The target was a SinR family protein from a termite gut metagenome, possibly a single domain of it: MLYQIIYELKNSQKDYFAFFQALKTLGETNQFMNNAWFIFSSSSEKDIYDSLKKHLDDGDHIFVSLIEKRNNLQGWLASSSVEWLNKHR

The starting binder was a nanobody of 122 residues: QVQLQESGGGLVQAGGSLRLSCAASGTIGGIYLMGWYRQAPGKERELVASILLEYYINYADSVKGRFTISRDNAKNTVYLQMNSLKPEDTAVYYCAVRYGSLSSPSDYKDYWGQGTQVTVSS

Folding the sequences together gives this model.
Amino acid sequence: MLYQIIYELKNSQKDYFAFFQALKTLGETNQFMNNAWFIFSSSSEKDIYDSLKKHLDDGDHIFVSLIEKRNNLQGWLASSSVEWLNKHR
Amino acid sequence: QVQLQESGGGLVQAGGSLRLSCAASGTIGGIYLMGWYRQAPGKERELVASILLEYYINYADSVKGRFTISRDNAKNTVYLQMNSLKPEDTAVYYCAVRYGSLSSPSDYKDYWGQGTQVTVSS
């Protein structure tokens, strides 16, 4: 299953190492924007959310959404991110 | 095991510039938090700058706007460009790396360089 994940990390005194380590372990990944990733995983959106949220502070934000094959997509990304997305759709 | 090689320290007059570099070798894969700490005589070691995944960057307030951290993933090397240097920047600068395995989440190891002296004369 293909997901997009969007976050806001607001604690400037925190390095968020555990958050990014967890994110990289969820599956095959592509960071397509500074605060946005594609993830290809067999896990549910809830399991992805739970795995990541525990490494965030109360003031941080995160949003996880499933990208289904039938979804219409429009964007302007680096060519490597477009290629990665097309490979995993 | 990660091995670190630091270079670029030295003596410079106030207002001058230096560029530090730190090459990391050893473990392939994983996630790396790379950065620089400094320690002046009689003071505690403090974070100067760190970079994670090329995009997630932190700076100490005292160096914002003067120092720039960057990373070359092909060489697995982190750089610290230090501009507008002040005598207060005089310290031993340490490269620091936190390596996280992707096969064992929550496990990580910290590695420290030998340190390089930066001296800013007035």

The site centered on a target helix bearing Phe17, Phe20, Gln21, Lys24 and Thr25, flanked by a loop containing Asp15 and by strand residues Gln31 and Trp37. The nanobody approached it with all three binding loops, CDR1, CDR2 and CDR3. Residues are numbered sequentially along each chain, without an antibody numbering scheme.

All structures and effects described here were predicted by modelling, and none was checked by experiment. Each round mutated the best design so far, and its mutations were kept only if the variant ranked better.

## Round 1

L52V with R98M ranked worse. The binder's Leu52 in CDR2 had rested against target Phe17 and Phe20, and its Arg98 in CDR3 against Phe17. Valine shortened one side chain and methionine removed the other's charge. The variant could not be placed reliably, so the cause remained uncertain.

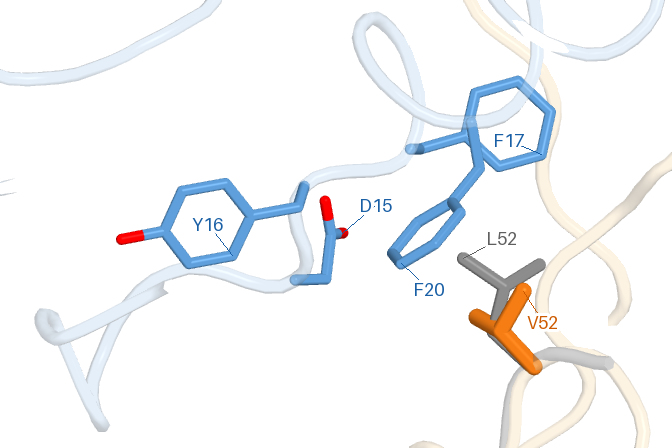
L52V modelled in the earlier pose near target Asp15, Phe17 and Phe20, with the old side chain gray, the new one orange and target residues blue. The close-ups each come from a single predicted structure, whose polar contacts are dashed; the text counts only contacts that most of the models share.

## Round 2

Y56E and N58A, both in CDR2, were predicted to be harmless but brought no gain. The binder's Tyr56 had hydrogen-bonded to the target's Lys14 backbone and touched Asp15, Tyr16 and Phe20; glutamate retained only Phe20. Binder Asn58 had little contact to lose, and a new contact between binder Tyr55 and target Met33 may have offered some compensation.

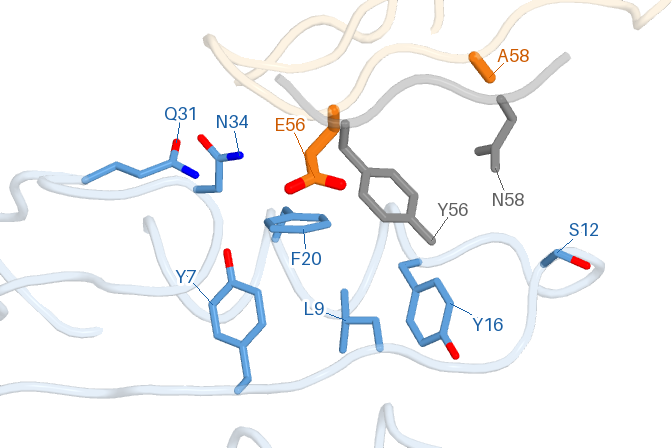
Y56E and N58A, with target residues including Ser12, Tyr16 and Phe20.

## Round 3

The CDR3 pair R98Y and Y108M was computed to be unfavorable. Both original side chains had lain against target Phe17. Replacing them together may have disturbed the enclosure around that ring, although the variant's placement was too uncertain to show this.

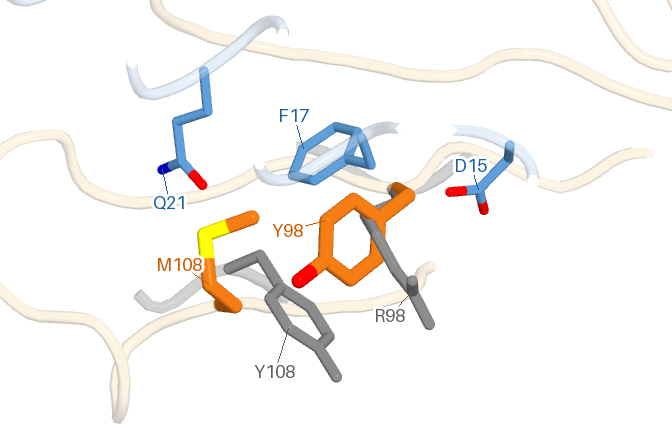
R98Y and Y108M, superimposed on the earlier pose beside target Asp15, Phe17 and Gln21.

## Round 4

R98Y, now paired with S104V, ranked worse, again without a dependable binding position. The binder's Ser104 had only grazed target Gln21. Every variant lacking Arg98 had so far fared worse, suggesting a need for its long, positive side chain near target Asp15 and Phe17, though it was never changed alone.

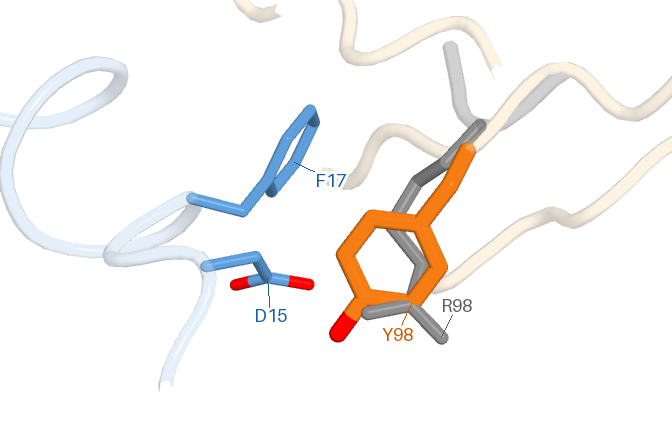
R98Y, superimposed on the earlier pose beside target Asp15 and Phe17.

## Round 5

I31L and Y59L ranked better, and both were carried forward. In CDR1, Leu31 touched the same target residues as isoleucine had: Phe17, Phe20 and Gln21. Binder position 59 made no lasting contact before or after, while binder Tyr56 lost its hold on target Lys14, Asp15 and Tyr16. Leucine's different branching may have fitted the aromatic rings better, but the contacts did not explain the gain.

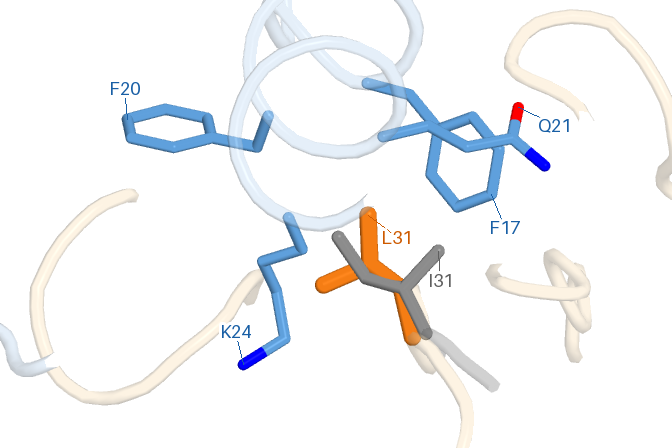
I31L beside target Phe17, Phe20, Gln21 and Lys24.

## Round 6

S101Y with S106N was computed to be neutral. The binder's residue 101 hydrogen-bonded to target Gln21 through its backbone, which tyrosine could do as well as serine. Binder residue 106 still only brushed Gln21. Neither new side chain appeared to add anything useful.

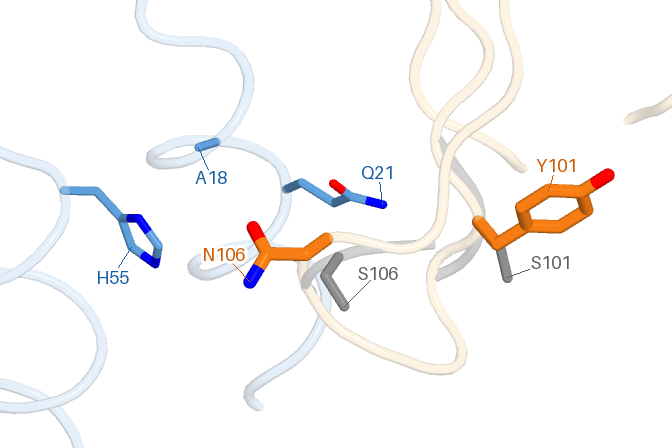
S101Y and S106N near target Ala18, Gln21 and His55.

## Round 7

L31G together with S103M was expected to hurt greatly, and no trustworthy arrangement of the complex emerged. Glycine removed the binder side chain that had covered target Phe17, Phe20 and Gln21, and probably loosened CDR1. That seemed the likelier cause, since binder Ser103 had scarcely reached target Thr25.

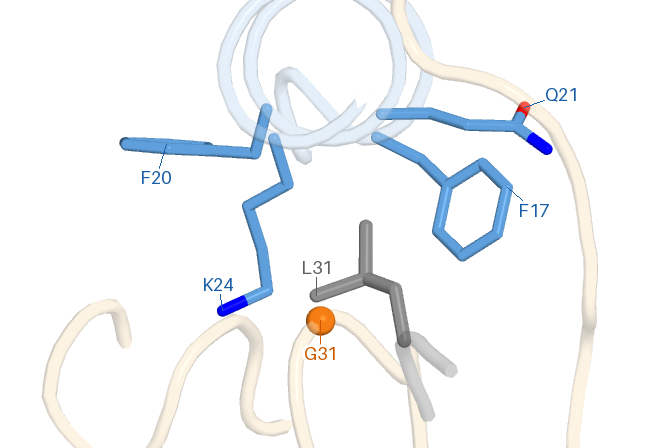
L31G, placed in the earlier pose against target Phe17, Phe20, Gln21 and Lys24.

## Round 8

The combination of L52F and P105A ranked far worse and left the binding position uncertain. The binder's Leu52 had fitted against target Phe17 and Phe20, where a rigid ring may have been too bulky. Alanine also replaced the binder proline that had touched target Ala22 and Thr25, so either mutation could have contributed.

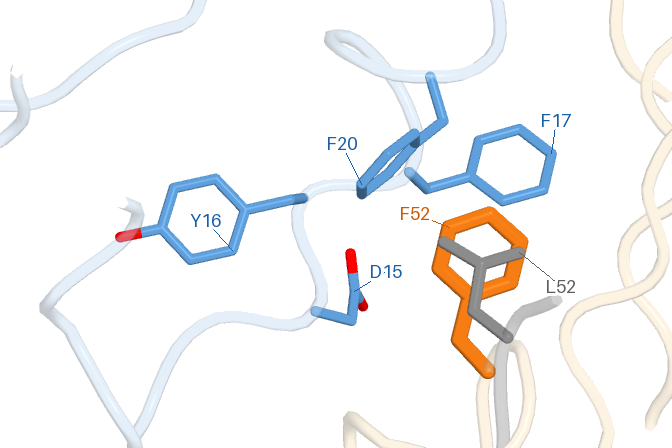
L52F near target Asp15, Tyr16, Phe17 and Phe20.

## Round 9

L52I and P105Q were predicted to be helpful, and both entered the best design so far. Binder Ile52 preserved leucine's size and its contacts with target Phe17 and Phe20. Binder Gln105 still touched target Ala22 and Thr25, and its amide, a group proline lacks, allowed hydrogen bonds to Thr25 and His55.

Nearby contacts shifted too. Binder Tyr55 left target Asn34, reached Phe20 and hydrogen-bonded to Lys24, while binder Leu53 withdrew from Phe20. In the framework, Leu47 met target Asp15. The gain could not be assigned to either mutation alone.

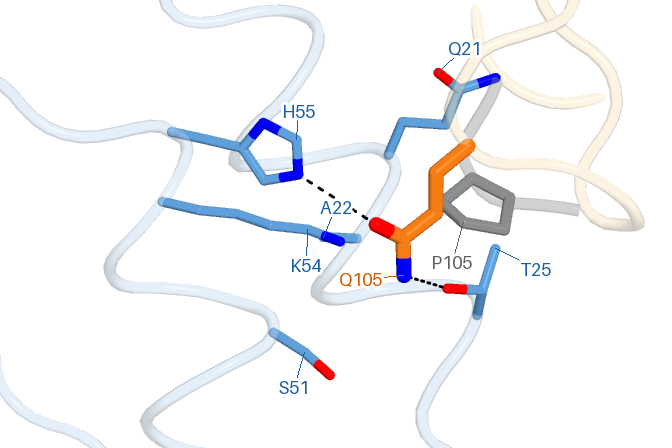
P105Q, with target residues including Ala22, Thr25 and His55.

## Round 10

N58F with Y99F was computed to be unfavorable. The binder's Asn58 had by then formed hydrogen bonds to the target backbone at Ser12 and Lys14. Phenylalanine spread along that loop from Ser12 to Asp15 but could not make those bonds, which may have outweighed its broader contact. Binder Leu31 also lost target Phe20, while binder residue 99 remained at the fringe of Phe17.

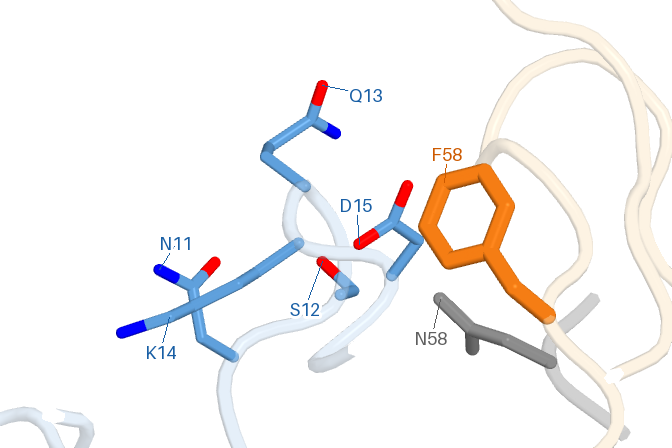
N58F against the target loop from Asn11 to Asp15.

## Round 11

L33F and L53D ranked far better and were both retained. In CDR1, Phe33 presented a larger, aromatic surface to the same target residues that leucine had touched, Asp15 and Phe17. Binder position 53 had no persistent target contact as either leucine or aspartate. A polar residue there may have suited solvent exposure or the shape of CDR2, but the contacts alone did not account for so large a gain.

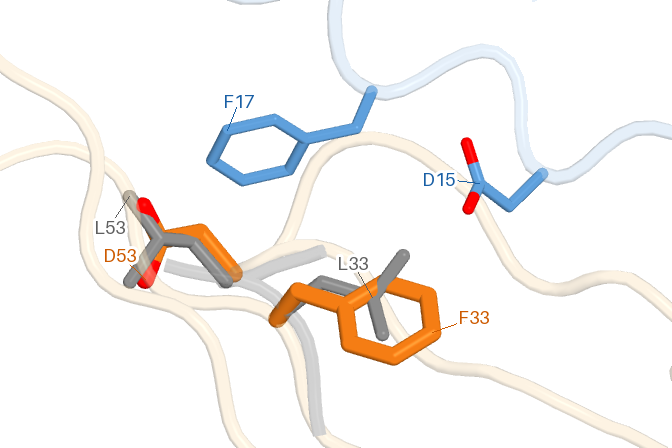
L33F and L53D, with target Asp15 and Phe17.

## Round 12

The reversions F33L and Q105P left the ranking about the same, so Phe33 and Gln105 stayed. Binder Leu33 still touched target Asp15 and Phe17. Proline gave up the hydrogen bonds to target Thr25 and His55, and binder Arg98 lost a salt bridge it had formed with target Asp15, among other losses. This tolerance pointed indirectly to Asp53 and Ile52 as sources of the earlier gains, unless the reversions offset each other.

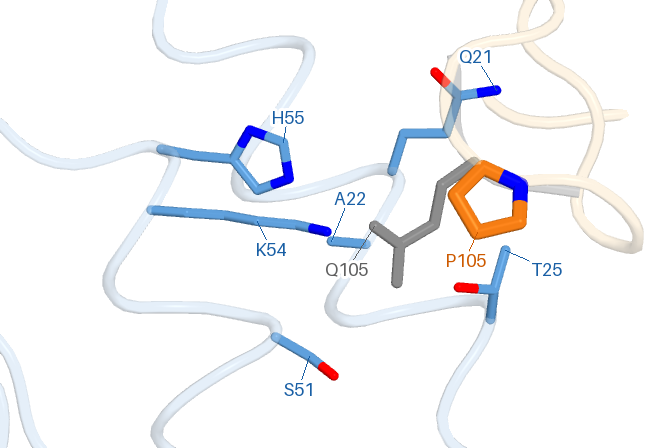
Q105P, with target residues including Ala22, Thr25 and His55.

## Round 13

Y56R with S104A was predicted to be very harmful, and the variant had no well-defined placement. The binder's Tyr56 had been lying against target Leu9, Tyr16 and Phe20, and its Ser104 backbone had bonded to target Gln21. Since glutamate had been tolerated at position 56 in an earlier design, arginine's length or positive charge may have mattered more than the missing ring. Losing the serine hydroxyl could also have altered CDR3.

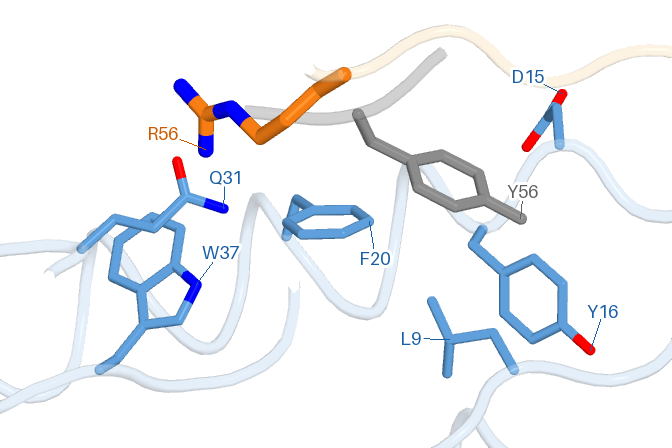
Y56R, superimposed on the earlier pose near target Leu9, Tyr16 and Phe20.

## Round 14

Y99F and S104T were predicted to be harmless, without improving the design. Binder Thr104 retained both a hydroxyl and the backbone hydrogen bond to target Gln21, and binder Phe99 remained peripheral to target Phe17. The tolerance of Y99F here made N58F the likelier cause of the decline in round 10.

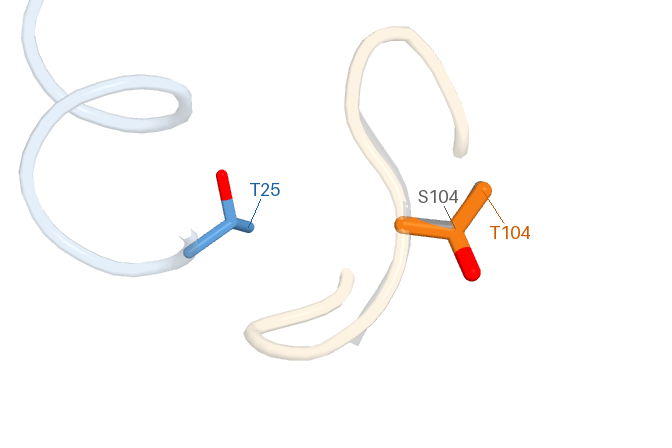
S104T near target Thr25.

## Round 15

S106F and D107F ranked worse. Both binder positions had hydrogen-bonded through their backbones to target Gln21; afterward Phe106 made no regular contact and Phe107 only skimmed Gln21. The adjacent bulky rings probably reshaped CDR3. Farther away, binder Tyr37, Asn58 and Asp61 lost hydrogen bonds to target Asp15, Lys14 and Ser12, respectively.

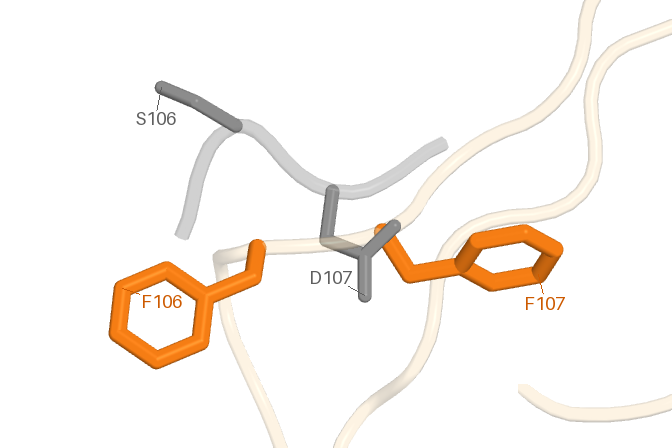
S106F and D107F, with the old binder superimposed on the new pose and no target residue close enough to draw.

## Round 16

I52M with D107S was computed to be strongly unfavorable. Locally, little changed: binder Met52 still touched target Phe17 and Phe20, and the binder's Ser107 backbone still bonded to target Gln21. However, binder Tyr37, Asn58 and Asp61 again lost hydrogen bonds to the target loop. Flexible methionine may have seated the binder differently, or the loss of Asp107, shared with round 15, may have been responsible.

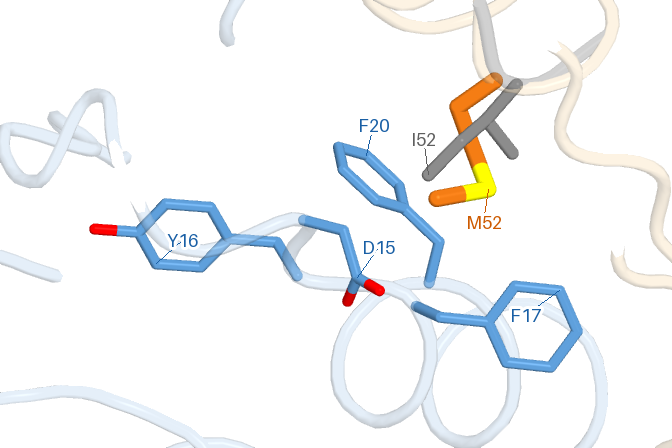
I52M beside target Asp15, Tyr16, Phe17 and Phe20.

## Round 17

L59T and R98G were expected to hurt severely, and the complex could not be modelled with confidence. Binder Leu59 had made only slight contact with target Ser12. Glycine at 98, however, removed both the salt bridge to target Asp15 and the side chain covering Phe17. Because round 12 had tolerated losing that bridge, arginine's value probably extended to packing or support of CDR3.

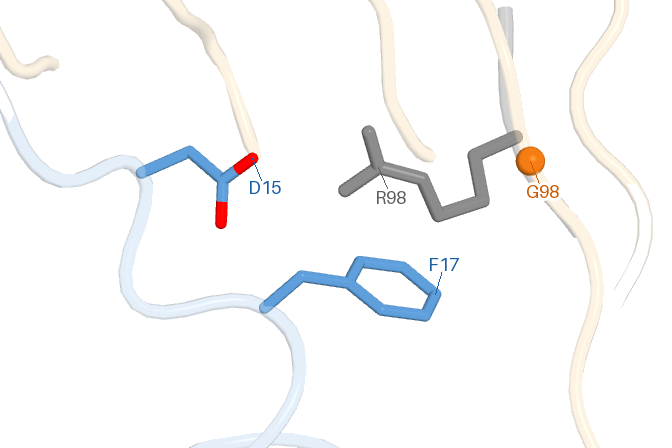
R98G, placed in the earlier pose near target Asp15 and Phe17.

## Round 18

Y55G with S103E ranked far worse. The binder's Tyr55 had nestled among target Phe20, Lys24, Gln31 and Trp37, hydrogen-bonding to Lys24 and, through its backbone, to Gln31. Glycine sustained none of these contacts, and binder Gln105 also lost its bond to target His55. Binder residue 103 remained marginal to target Thr25, making the missing tyrosine the more plausible cause.

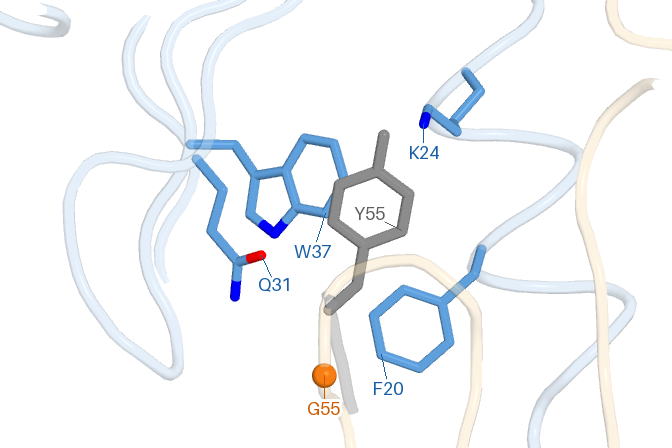
Y55G, with target Phe20, Lys24, Gln31 and Trp37.

## The final design and its site

The best design overall came from round 11 and carried I31L, L33F, L52I, L53D, Y59L and P105Q. It ranked far better than the start, and its interface was predicted with confidence.

Its sequence was: QVQLQESGGGLVQAGGSLRLSCAASGTIGGLYFMGWYRQAPGKERELVASIIDEYYINLADSVKGRFTISRDNAKNTVYLQMNSLKPEDTAVYYCAVRYGSLSSQSDYKDYWGQGTQVTVSS

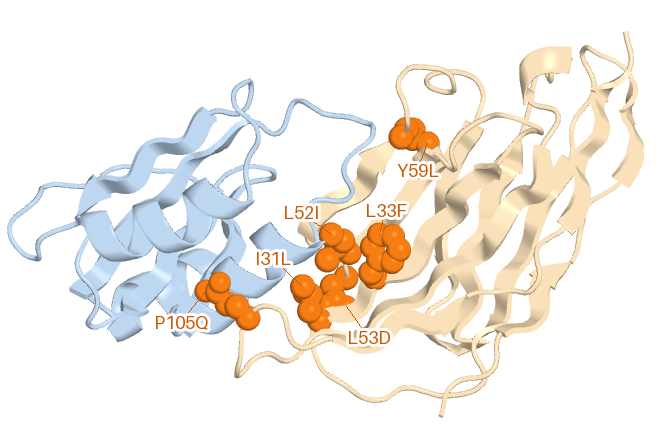
The final complex, with the target pale blue, the binder pale orange and the side chains that differ from the start as orange spheres.

The predictions favored a close hydrophobic fit around target Phe17 and Phe20. On the binder, this meant leucine at 31, isoleucine at 52 and either phenylalanine or leucine at 33, with Arg98 and Tyr108 also covering Phe17. Tyr55 extended the interface to target Lys24, Gln31 and Trp37, while Tyr56 met target Leu9, Tyr16 and Phe20.

Around this core, the models favored polar partners: binder Tyr37 and Arg98 for target Asp15, binder Asn58 and Asp61 for the loop around Ser12, and the CDR3 backbone for target Gln21. Small polar residues suited binder positions 104, 106 and 107, whereas the hydrogen bonds of Gln105 appeared dispensable. Aspartate appeared preferable at binder position 53, despite making no lasting contact.

Because mutations came in pairs, the individual warnings remained inferences. The predictions argued against glycine at binder positions 31 or 55, replacing Arg98 or Asp107, valine, phenylalanine or methionine at 52, arginine at 56, and phenylalanine at 58 or at both 106 and 107.